Residue replacements in an antibody Fv modelled against the UvrC GIY-YIG domain

The target is the GIY-YIG domain of UvrABC system protein C from Prochlorococcus marinus: KSSGCYLFKDIDNNLLYIGKSKKLRSRVSSYFNNYSDLTPRLSLMVRQITEIEIIVTDSEYEALNLESNLIKTNKPYFNI

The starting Fv, with VH and VL each numbered sequentially, is: VH: QITLKESGPTLVKPTQTLTLTCTVSGFSLTSYSVHWIRQPPGKALEWLGVISSKGKTLYNAAFMSRLTITKDNSKNQVVLTMNNMDPVDTATYYCARLFSGTRTLAYWGQGTLVTVSS VL: DIQMTQSPSSLSASVGDRVTITCKASQDISKQLAWYQQKPGKAPKLLIYDASKLQTGVPDRFSGSGYGTDFTFTISSLQPEDIATYFCQQHVLRPWTFGQGTKLEIK

Computed backbone of the complex, before any changes:
């Protein structure tokens, strides 16, 4: 499992959410396994996902920086 | 200038298959999805489905057993096929595209009325 | 599917009046609601997105508000060219669903 960022997209290629993790597969899977732990807003987001893009980084530090830059640049609908 | 235009038959007999073509201009089908929506006379709009820039489709479950959306990127055409037409399917059919950044349907074709009757 | 319920179904008002139309979603849609204007024989025109944001080129007499399940559309001073049917639409979950519309007429 690698460090990096994950991007949730809908069928229209709109960015829904951007996050980071040091264990990408585990983090992404948790959104789909733990519905009761999601806020109503995030639950609405998960139900729209049709594509997941992964960007692998060499370190957690790079993942943090990449996430910050991607969120600032793209302003995904579900990121605060 | 972004345009979409629906074309096809205006009269279809019950049980026949409807085929409508949406011809687009001012944008590439490899970059944008196209949606199909219909409006029965005097009634609310109904979302039918979408074909993505990558060719993936998603259909309204109420229609998915008889609905197919395809496209030809080089011809700038998106095709709606709906089997087993019934008089309740009489409606104006629209193709439409999202406005970037809004996730809402901002570019609509003029629509084409399809009447399903004997 | 998310049901969108609009009220009133029709409305008559005078030029210069403030007009208010409401839309209720059967479940929480956050702010993911749009308002459209449709004139006879024409395709819908997007006026407002994300509940309250005005689409480019739309006069500022049109406005929207709301969050969650209850939404309001307002025309602050009705003009003759505003005769149309107005629809809400949720854009959170497929299938996207629309209100039945409010037909607005001038007295």
């Amino acid at each position: 499992k690698s460090s990096g960022c994950y991007l949730f997209k809908d069928i229209d290629n709109n960015l829904l959410y951007i996050g980071k993790s040091k264990k990408l597969r585990s983090r992404v899977s948790s959104y789909f396994n733990n519905y009761s732990d999601l806020t109503p807003r995030l639950s609405l987001m998960v139900r729209q996902i049709t594509e997941i893009e992964i960007i692998v980084t060499d370190s957690e530090y790079e993942a943090l920086n990449l996430e910050s830059n991607l969120i600032k640049t793209n302003k995904p609908y579900f990121n605060i | 200038q972004i345009t979409l235009k629906e074309s096809g038959p205006t009269l279809v007999k019950p049980t026949q298959t409807l085929t409508l073509t949406c011809t687009v201009s001012g944008f590439s089908l490899t970059s944008y999805s196209v949606h199909w929506i219909r409006q029965p006379p005097g009634k609310a709009l109904e979302w039918l489905g979408v074909i993505s820039s990558k060719g993936k489709t998603l259909y309204n479950a109420a229609f998915m057993s008889r609905l197919t959306i395809t496209k030809d990127n080089s011809k700038n055409q998106v095709v709606l096929t709906m089997n087993n037409m019934d008089p309740v399917d009489t409606a104006t059919y629209y193709c439409a595209r999202l406005f970037s950044g809004t996730r809402t349907l901002a570019y609509w074709g003029q629509g084409t009325l399809v009447t399903v009757s004997s | 599917d998310i049901q969108m319920t609009q009220s009133p179904s029709s409305l008559s008002a005078s030029v210069g009046d403030r007009v208010t139309i409401t839309c209720k979603a059967s479940q929480d849609i956050s702010k993911q609601l749009a308002w459209y204007q449709q004139k006879p024989g024409k395709a819908p025109k997007l006026l407002i997105y994300d509940a309250s944001k005005l689409q480019t080129g739309v006069p500022d007499r049109f406005s929207g508000s709301g969050y969650g399940t209850d939404f309001t559309f307002t025309i602050s001073s009705l003009q003759p060219e505003d005769i149309a049917t107005y629809f809400c639409q949720q854009h959170v979950l497929r299938p996207w669903t629309f209100g039945q519309g409010t037909k607005l007429e001038i007295k």

Every statement about binding rests on a prediction, and all structures and outcomes are computed rather than measured.

Design 1 introduces VH p.Leu98His, VL p.Gln27Tyr and VL p.Leu93Asp into the starting Fv, which serves as the template. VH Leu98 rests on target Asp12, VL Gln27 grazes target Arg47, and VL Leu93 lies against target Leu44 and Arg47. At first pass, the set seems neutral for predicted binding, and the template stays. VH His98 hydrogen-bonds to the target Asp12 backbone and VL Asp93 pairs with target Arg47, but VH Lys54 loses its salt bridge to target Glu51, so gains and losses may cancel.

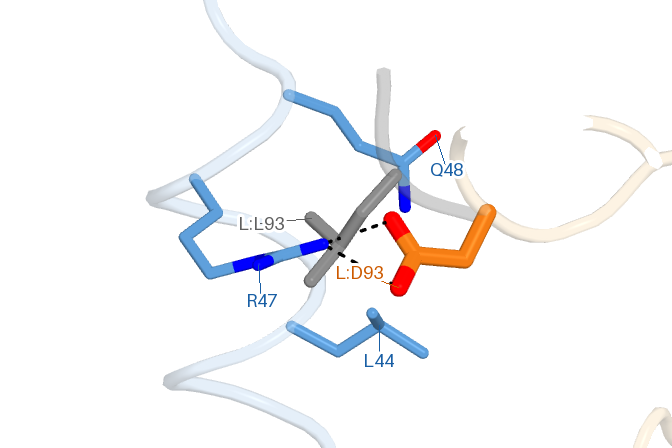
VL p.Leu93Asp is shown with the old side chain in gray, the new one in orange, and target Leu44, Arg47 and Gln48 in blue. Only one of the repeated predictions is pictured each time, with dashes for its possible hydrogen bonds; a bond that most other predictions lack is treated as absent in the text.

Design 2 combines VH p.His35Tyr, VL p.Gln32Tyr and VL p.Asp50Ile. VH His35 hydrogen-bonds to target Asp12, and both VL residues contact target Tyr77, Asp50 with a hydrogen bond. Predicted engagement with the target fades, and the set is dropped. VH Tyr35 keeps its predecessor's bond, and VL Tyr32 bonds to target Arg41 and the Tyr77 backbone, but VL Ile50 makes no lasting contact. Losing the aspartate's bond or crowding VH position 35 could be responsible.

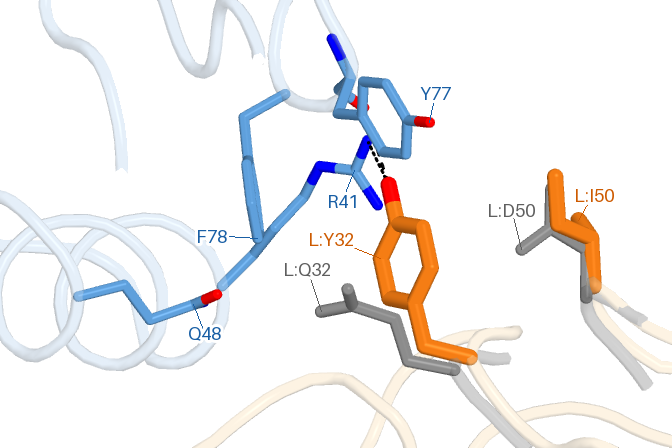
VL p.Gln32Tyr and p.Asp50Ile are shown with target Arg41, Gln48, Tyr77 and Phe78.

Design 3 makes one replacement in CDR-L3, VL p.Val92Ile. The valine sits against target Leu44 and bonds through its backbone to target Gln48. With isoleucine in place, the Fv is predicted to bind slightly more tightly, and this becomes the template. The backbone bond persists, the Leu44 contact recedes, and VL Leu93 settles against target Gln48. The extra carbon may subtly reseat the loop.

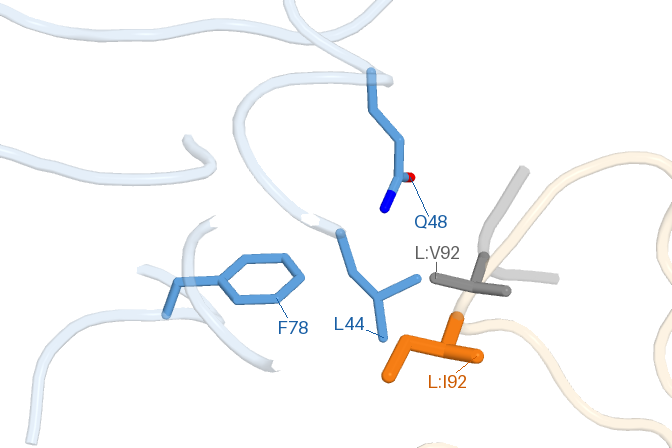
VL p.Val92Ile is shown with target Leu44, Gln48 and Phe78.

Design 4 carries VL p.Gln32Phe in CDR-L1, where the glutamine lies against target Tyr77. It is expected to rank alongside the template as a binder and is not retained. The phenylalanine keeps that contact, and VL His91 gains hydrogen bonds to the same tyrosine. These contacts do not explain the lack of benefit.

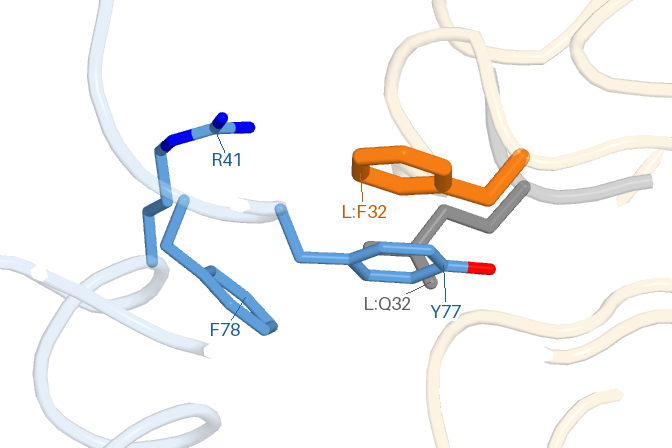
VL p.Gln32Phe is shown with target Arg41, Tyr77 and Phe78.

Design 5 combines VH p.Lys56Leu, VL p.Gln32Val and VL p.Leu93Pro. VH Lys56 brushes target Ile11 and Thr50, VL Gln32 meets target Tyr77, and VL Leu93 covers target Leu44 and Gln48. On this prediction, binding would be weaker, so the template stands. VL Pro93 retains only the Leu44 contact, and target Gln48 loses hydrogen bonds to VH Arg103 and the VL Ile92 backbone. Proline may distort CDR-L3, although its effect is not isolated.

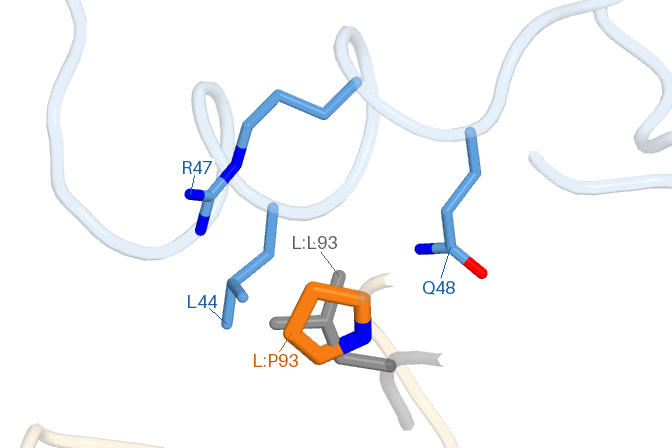
VL p.Leu93Pro is shown with target Leu44, Arg47 and Gln48.

Design 6 introduces VH p.Thr57Glu, VL p.His91Lys and VL p.Trp96Phe, at residues that lightly touch target Ile11, Tyr77 and Asp12, respectively. The set seems to hurt modelled binding and is discarded. The VL Lys91 backbone bonds to target Tyr77, VL Phe96 has no stable contact, and VH Glu57 remains peripheral. The contacts offer no clear cause, though either new charge could be poorly accommodated.

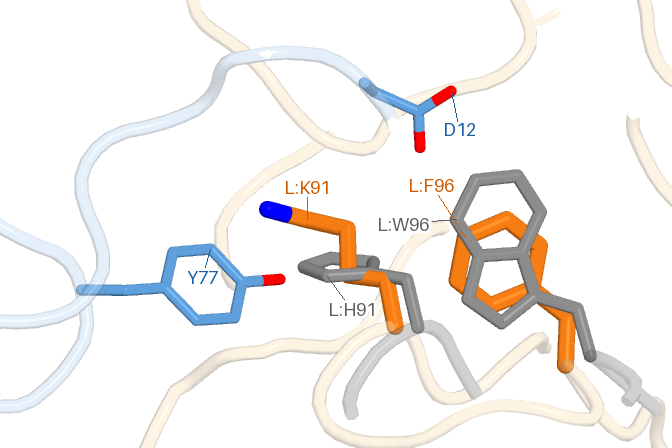
VL p.His91Lys and p.Trp96Phe are shown with target Asp12 and Tyr77.

Design 7 combines VH p.Lys56Glu, VL p.Gln32Tyr and VL p.Leu93Gly. The lysine skims target Ile11 and Thr50, the glutamine contacts target Tyr77, and the leucine rests on target Leu44 and Gln48. Predicted engagement intensifies, and all three enter the template. VL Tyr32 lies against target Tyr77 and bonds to its backbone. VL Gly93 makes little contact, but its neighbours Ile92 and Arg94 now meet target Leu44 and Gln48, respectively. Glycine may let the loop settle closer, though no single replacement can be credited.

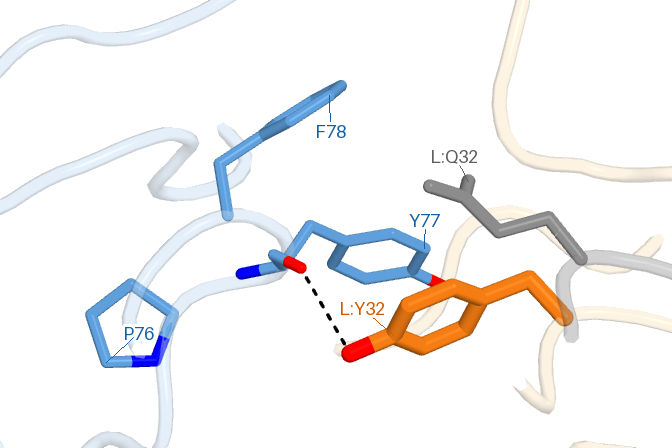
VL p.Gln32Tyr is shown with target Pro76, Tyr77 and Phe78.

Design 8 makes the VL replacements p.Ser30Glu, p.Tyr32Phe and p.Trp96Phe. The serine grazes target Arg41, the tyrosine bonds to the target Tyr77 backbone, and the tryptophan brushes target Asp12. Once these are made, the Fv is predicted to bind slightly more tightly, giving a new template. VL Glu30 forms a salt bridge with target Arg41, VL Phe32 contacts target Tyr77 without the bond, and VL Phe96 has no steady partner. The charge pair may outweigh the lost hydroxyl.

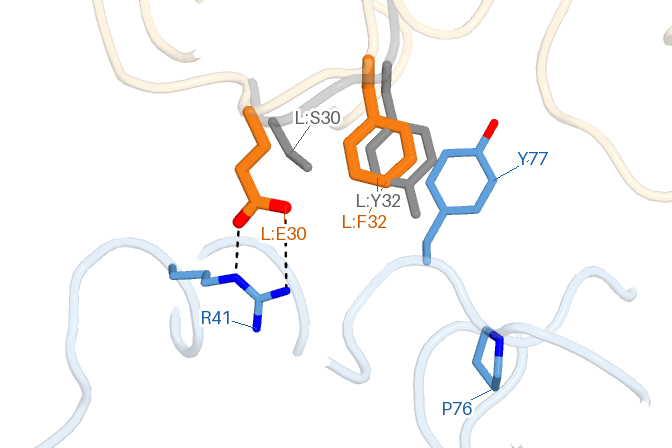
VL p.Tyr32Phe and p.Ser30Glu are shown with target Arg41, Pro76 and Tyr77.

Design 9 carries VL p.Ile92Trp. The isoleucine nestles against target Leu44 and Phe78, with its backbone bonded to target Gln48. This design is expected to rank below the template as a binder and is dropped. Tryptophan keeps those contacts and reaches target Arg41, but VH Leu58, VL His91 and VL Arg94 lose packing against target Ile11, Tyr77 and Gln48, respectively. The bulky ring probably shifts the wider interface.

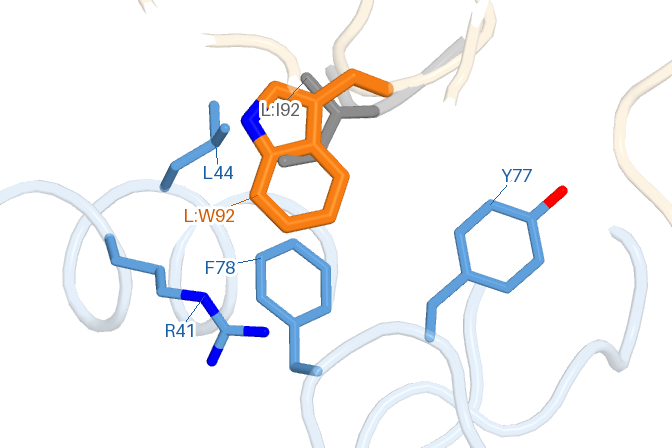
VL p.Ile92Trp is shown with target Arg41, Leu44, Tyr77 and Phe78.

Design 10 combines p.Ile29Leu, p.His91Met and p.Arg94Gln in VL. The isoleucine has no stable target contact, the histidine hydrogen-bonds to target Tyr77, and the arginine forms salt bridges with target Asp10 and Asp12. On this prediction, binding would be little different, and the template is kept. VL Met91 only skims target Tyr77, while VL Gln94 trades the salt bridges for a backbone bond to target Arg47. Why these losses cost so little is unclear.

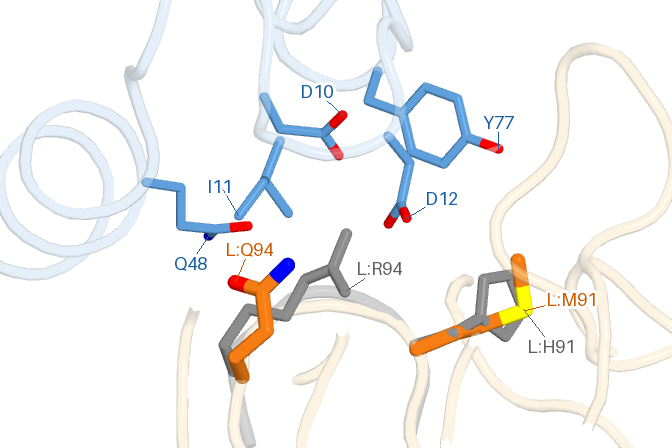
VL p.Arg94Gln and p.His91Met are shown with target Asp10, Ile11, Asp12, Gln48 and Tyr77.

Design 11 makes VL p.Ile92Leu, at the residue facing target Leu44 and Phe78. The replacement appears neutral for computed binding and is not carried forward. Leucine preserves both contacts and the backbone bond to target Gln48, suggesting that branching matters little at this size.

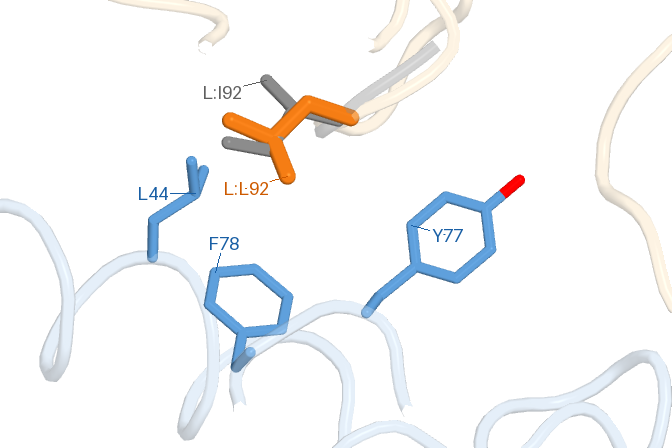
VL p.Ile92Leu is shown with target Leu44, Tyr77 and Phe78.

Design 12 introduces VH p.Glu56Tyr, VH p.Thr104Ile and VL p.Glu30Ser. VH Glu56 grazes target Ile11, VH Thr104 lacks a steady contact, and VL Glu30 pairs with target Arg41. Predicted engagement remains about steady, and the template is unchanged. The salt bridge disappears, VH Tyr56 and Ile104 touch the target only faintly, and VH Arg103 regains contact with target Asn14. Either the bridge contributes little or the other replacements offset its loss.

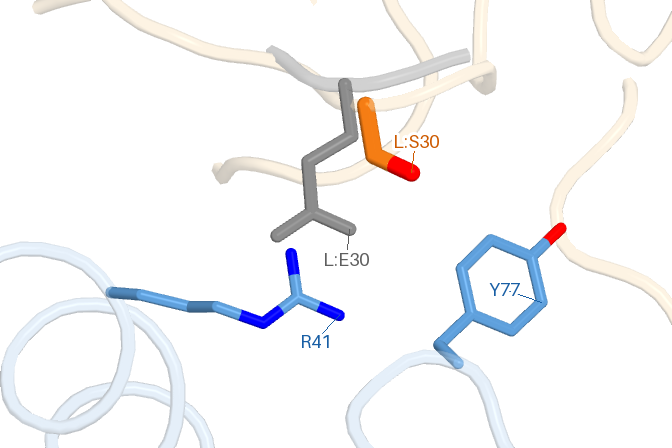
VL p.Glu30Ser is shown with target Arg41 and Tyr77.

Design 13 carries VH p.Glu56Lys, restoring the starting CDR-H2 residue where glutamate just reaches target Ile11. With lysine back, the Fv is predicted to bind slightly more tightly, and this becomes the template. The lysine lies against target Thr50, and its charge may suit a surface that includes target Glu51. The gain in design 7 therefore probably comes from its VL replacements.

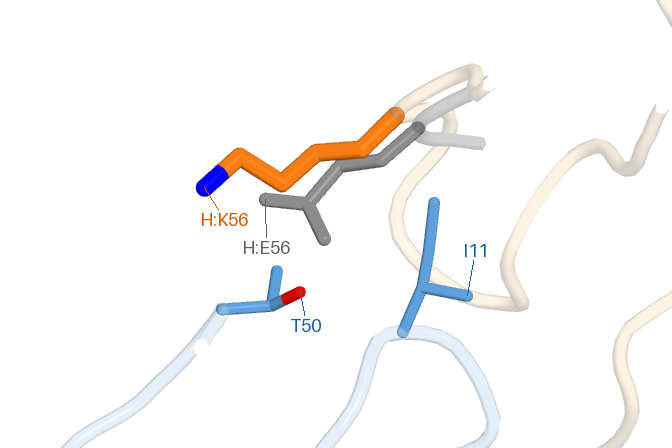
VH p.Glu56Lys is shown with target Ile11 and Thr50.

Design 14 combines VH p.Arg103Phe, VL p.Glu30Trp and VL p.Ile92Gly. The CDR-H3 arginine forms a salt bridge with target Asp10 and hydrogen bonds with target Gln48 and Tyr77. The glutamate pairs with target Arg41, and the isoleucine covers target Leu44 and Phe78. The design is expected to rank far below the template as a binder and is rejected. VH Phe103 meets target Asn14, Leu16 and Tyr77, VL Trp30 meets target Arg41 and Phe78, and VL Gly92 keeps only its backbone bond. The aromatic contacts apparently cannot make up for the lost polar bonds and aliphatic packing.

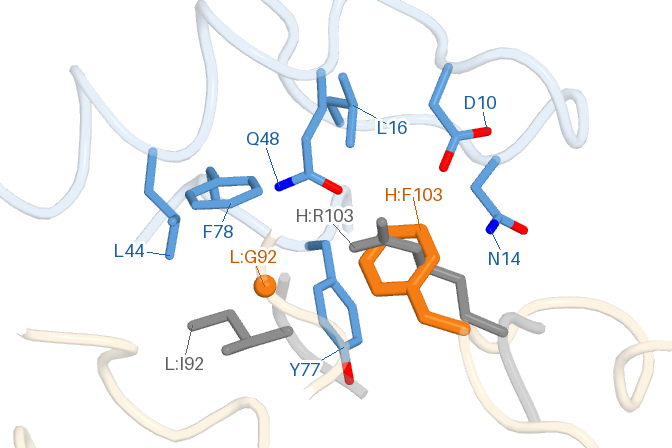
VH p.Arg103Phe and VL p.Ile92Gly are shown with target Asp10, Asn14, Leu16, Leu44, Gln48, Tyr77 and Phe78.

Design 15 introduces VH p.Val50Tyr, VL p.His91Tyr and VL p.Arg94Lys. The valine rests on target Ile11, the histidine bonds to target Tyr77, and the arginine pairs with target Asp10 and Asp12. On this prediction, binding would be far weaker, and the template stands. The complex cannot be modelled reliably, so crowding by the two tyrosines is only a conjecture.

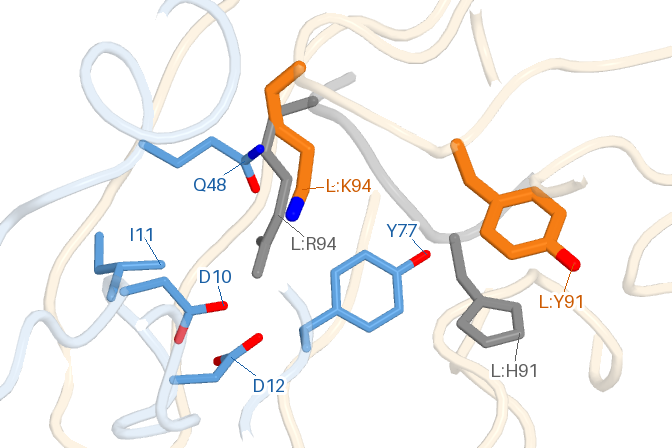
VL p.Arg94Lys and p.His91Tyr are shown with target Asp10, Ile11, Asp12, Gln48 and Tyr77.

The best design overall is design 13: VH: QITLKESGPTLVKPTQTLTLTCTVSGFSLTSYSVHWIRQPPGKALEWLGVISSKGKTLYNAAFMSRLTITKDNSKNQVVLTMNNMDPVDTATYYCARLFSGTRTLAYWGQGTLVTVSS VL: DIQMTQSPSSLSASVGDRVTITCKASQDIEKFLAWYQQKPGKAPKLLIYDASKLQTGVPDRFSGSGYGTDFTFTISSLQPEDIATYFCQQHIGRPFTFGQGTKLEIK

It differs from the start only in VL, by p.Ser30Glu, p.Gln32Phe, p.Val92Ile, p.Leu93Gly and p.Trp96Phe. Its predicted binding is far better than that of the starting Fv, with moderate confidence in the modelled interface.

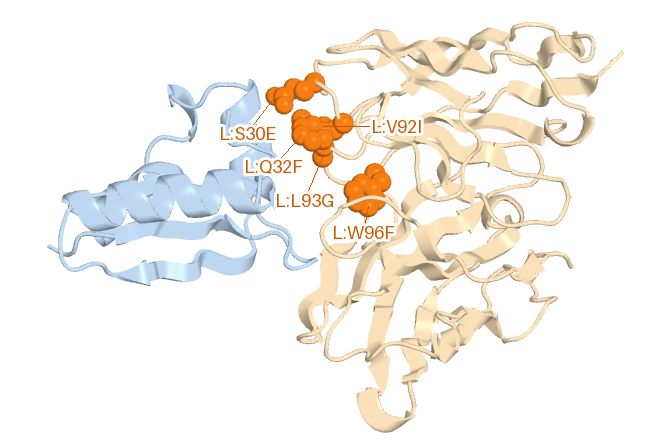
The whole final complex is shown with the target in pale blue, the Fv in pale orange, and side chains that differ from the start as orange spheres.

The predictions favor a binder that meets the acidic target loop from Asp10 to Asp12 with hydrogen-bonding side chains, VH Ser33 and His35, and positive ones, VH Arg103 and VL Arg94. Aliphatic VH Val50 and Leu58 cover target Ile11, while lysines at VH 54 and 56 meet target Glu51 and Thr50. Target Tyr77 is held by VH Arg103, VL His91 and an aromatic ring at VL 32, although phenylalanine alone brings no gain. VL His91 and Arg94 are replaceable in one combination, so neither appears essential.

Against target Leu44 and Phe78, the predictions favor a medium aliphatic side chain, isoleucine or leucine, at VL 92, whose backbone bonds to target Gln48. Glycine at VL 93 and glutamate at VL 30, opposite target Arg41, are supported only within combinations. The predictions disfavor tryptophan at VL 92 and, slightly, glutamate at VH 56. Grouped replacements also argue, less certainly, against proline at VL 93, glycine at VL 92, lysine or tyrosine at VL 91, tyrosine at VH 35 or 50, and removal of VH Arg103 or VL Asp50.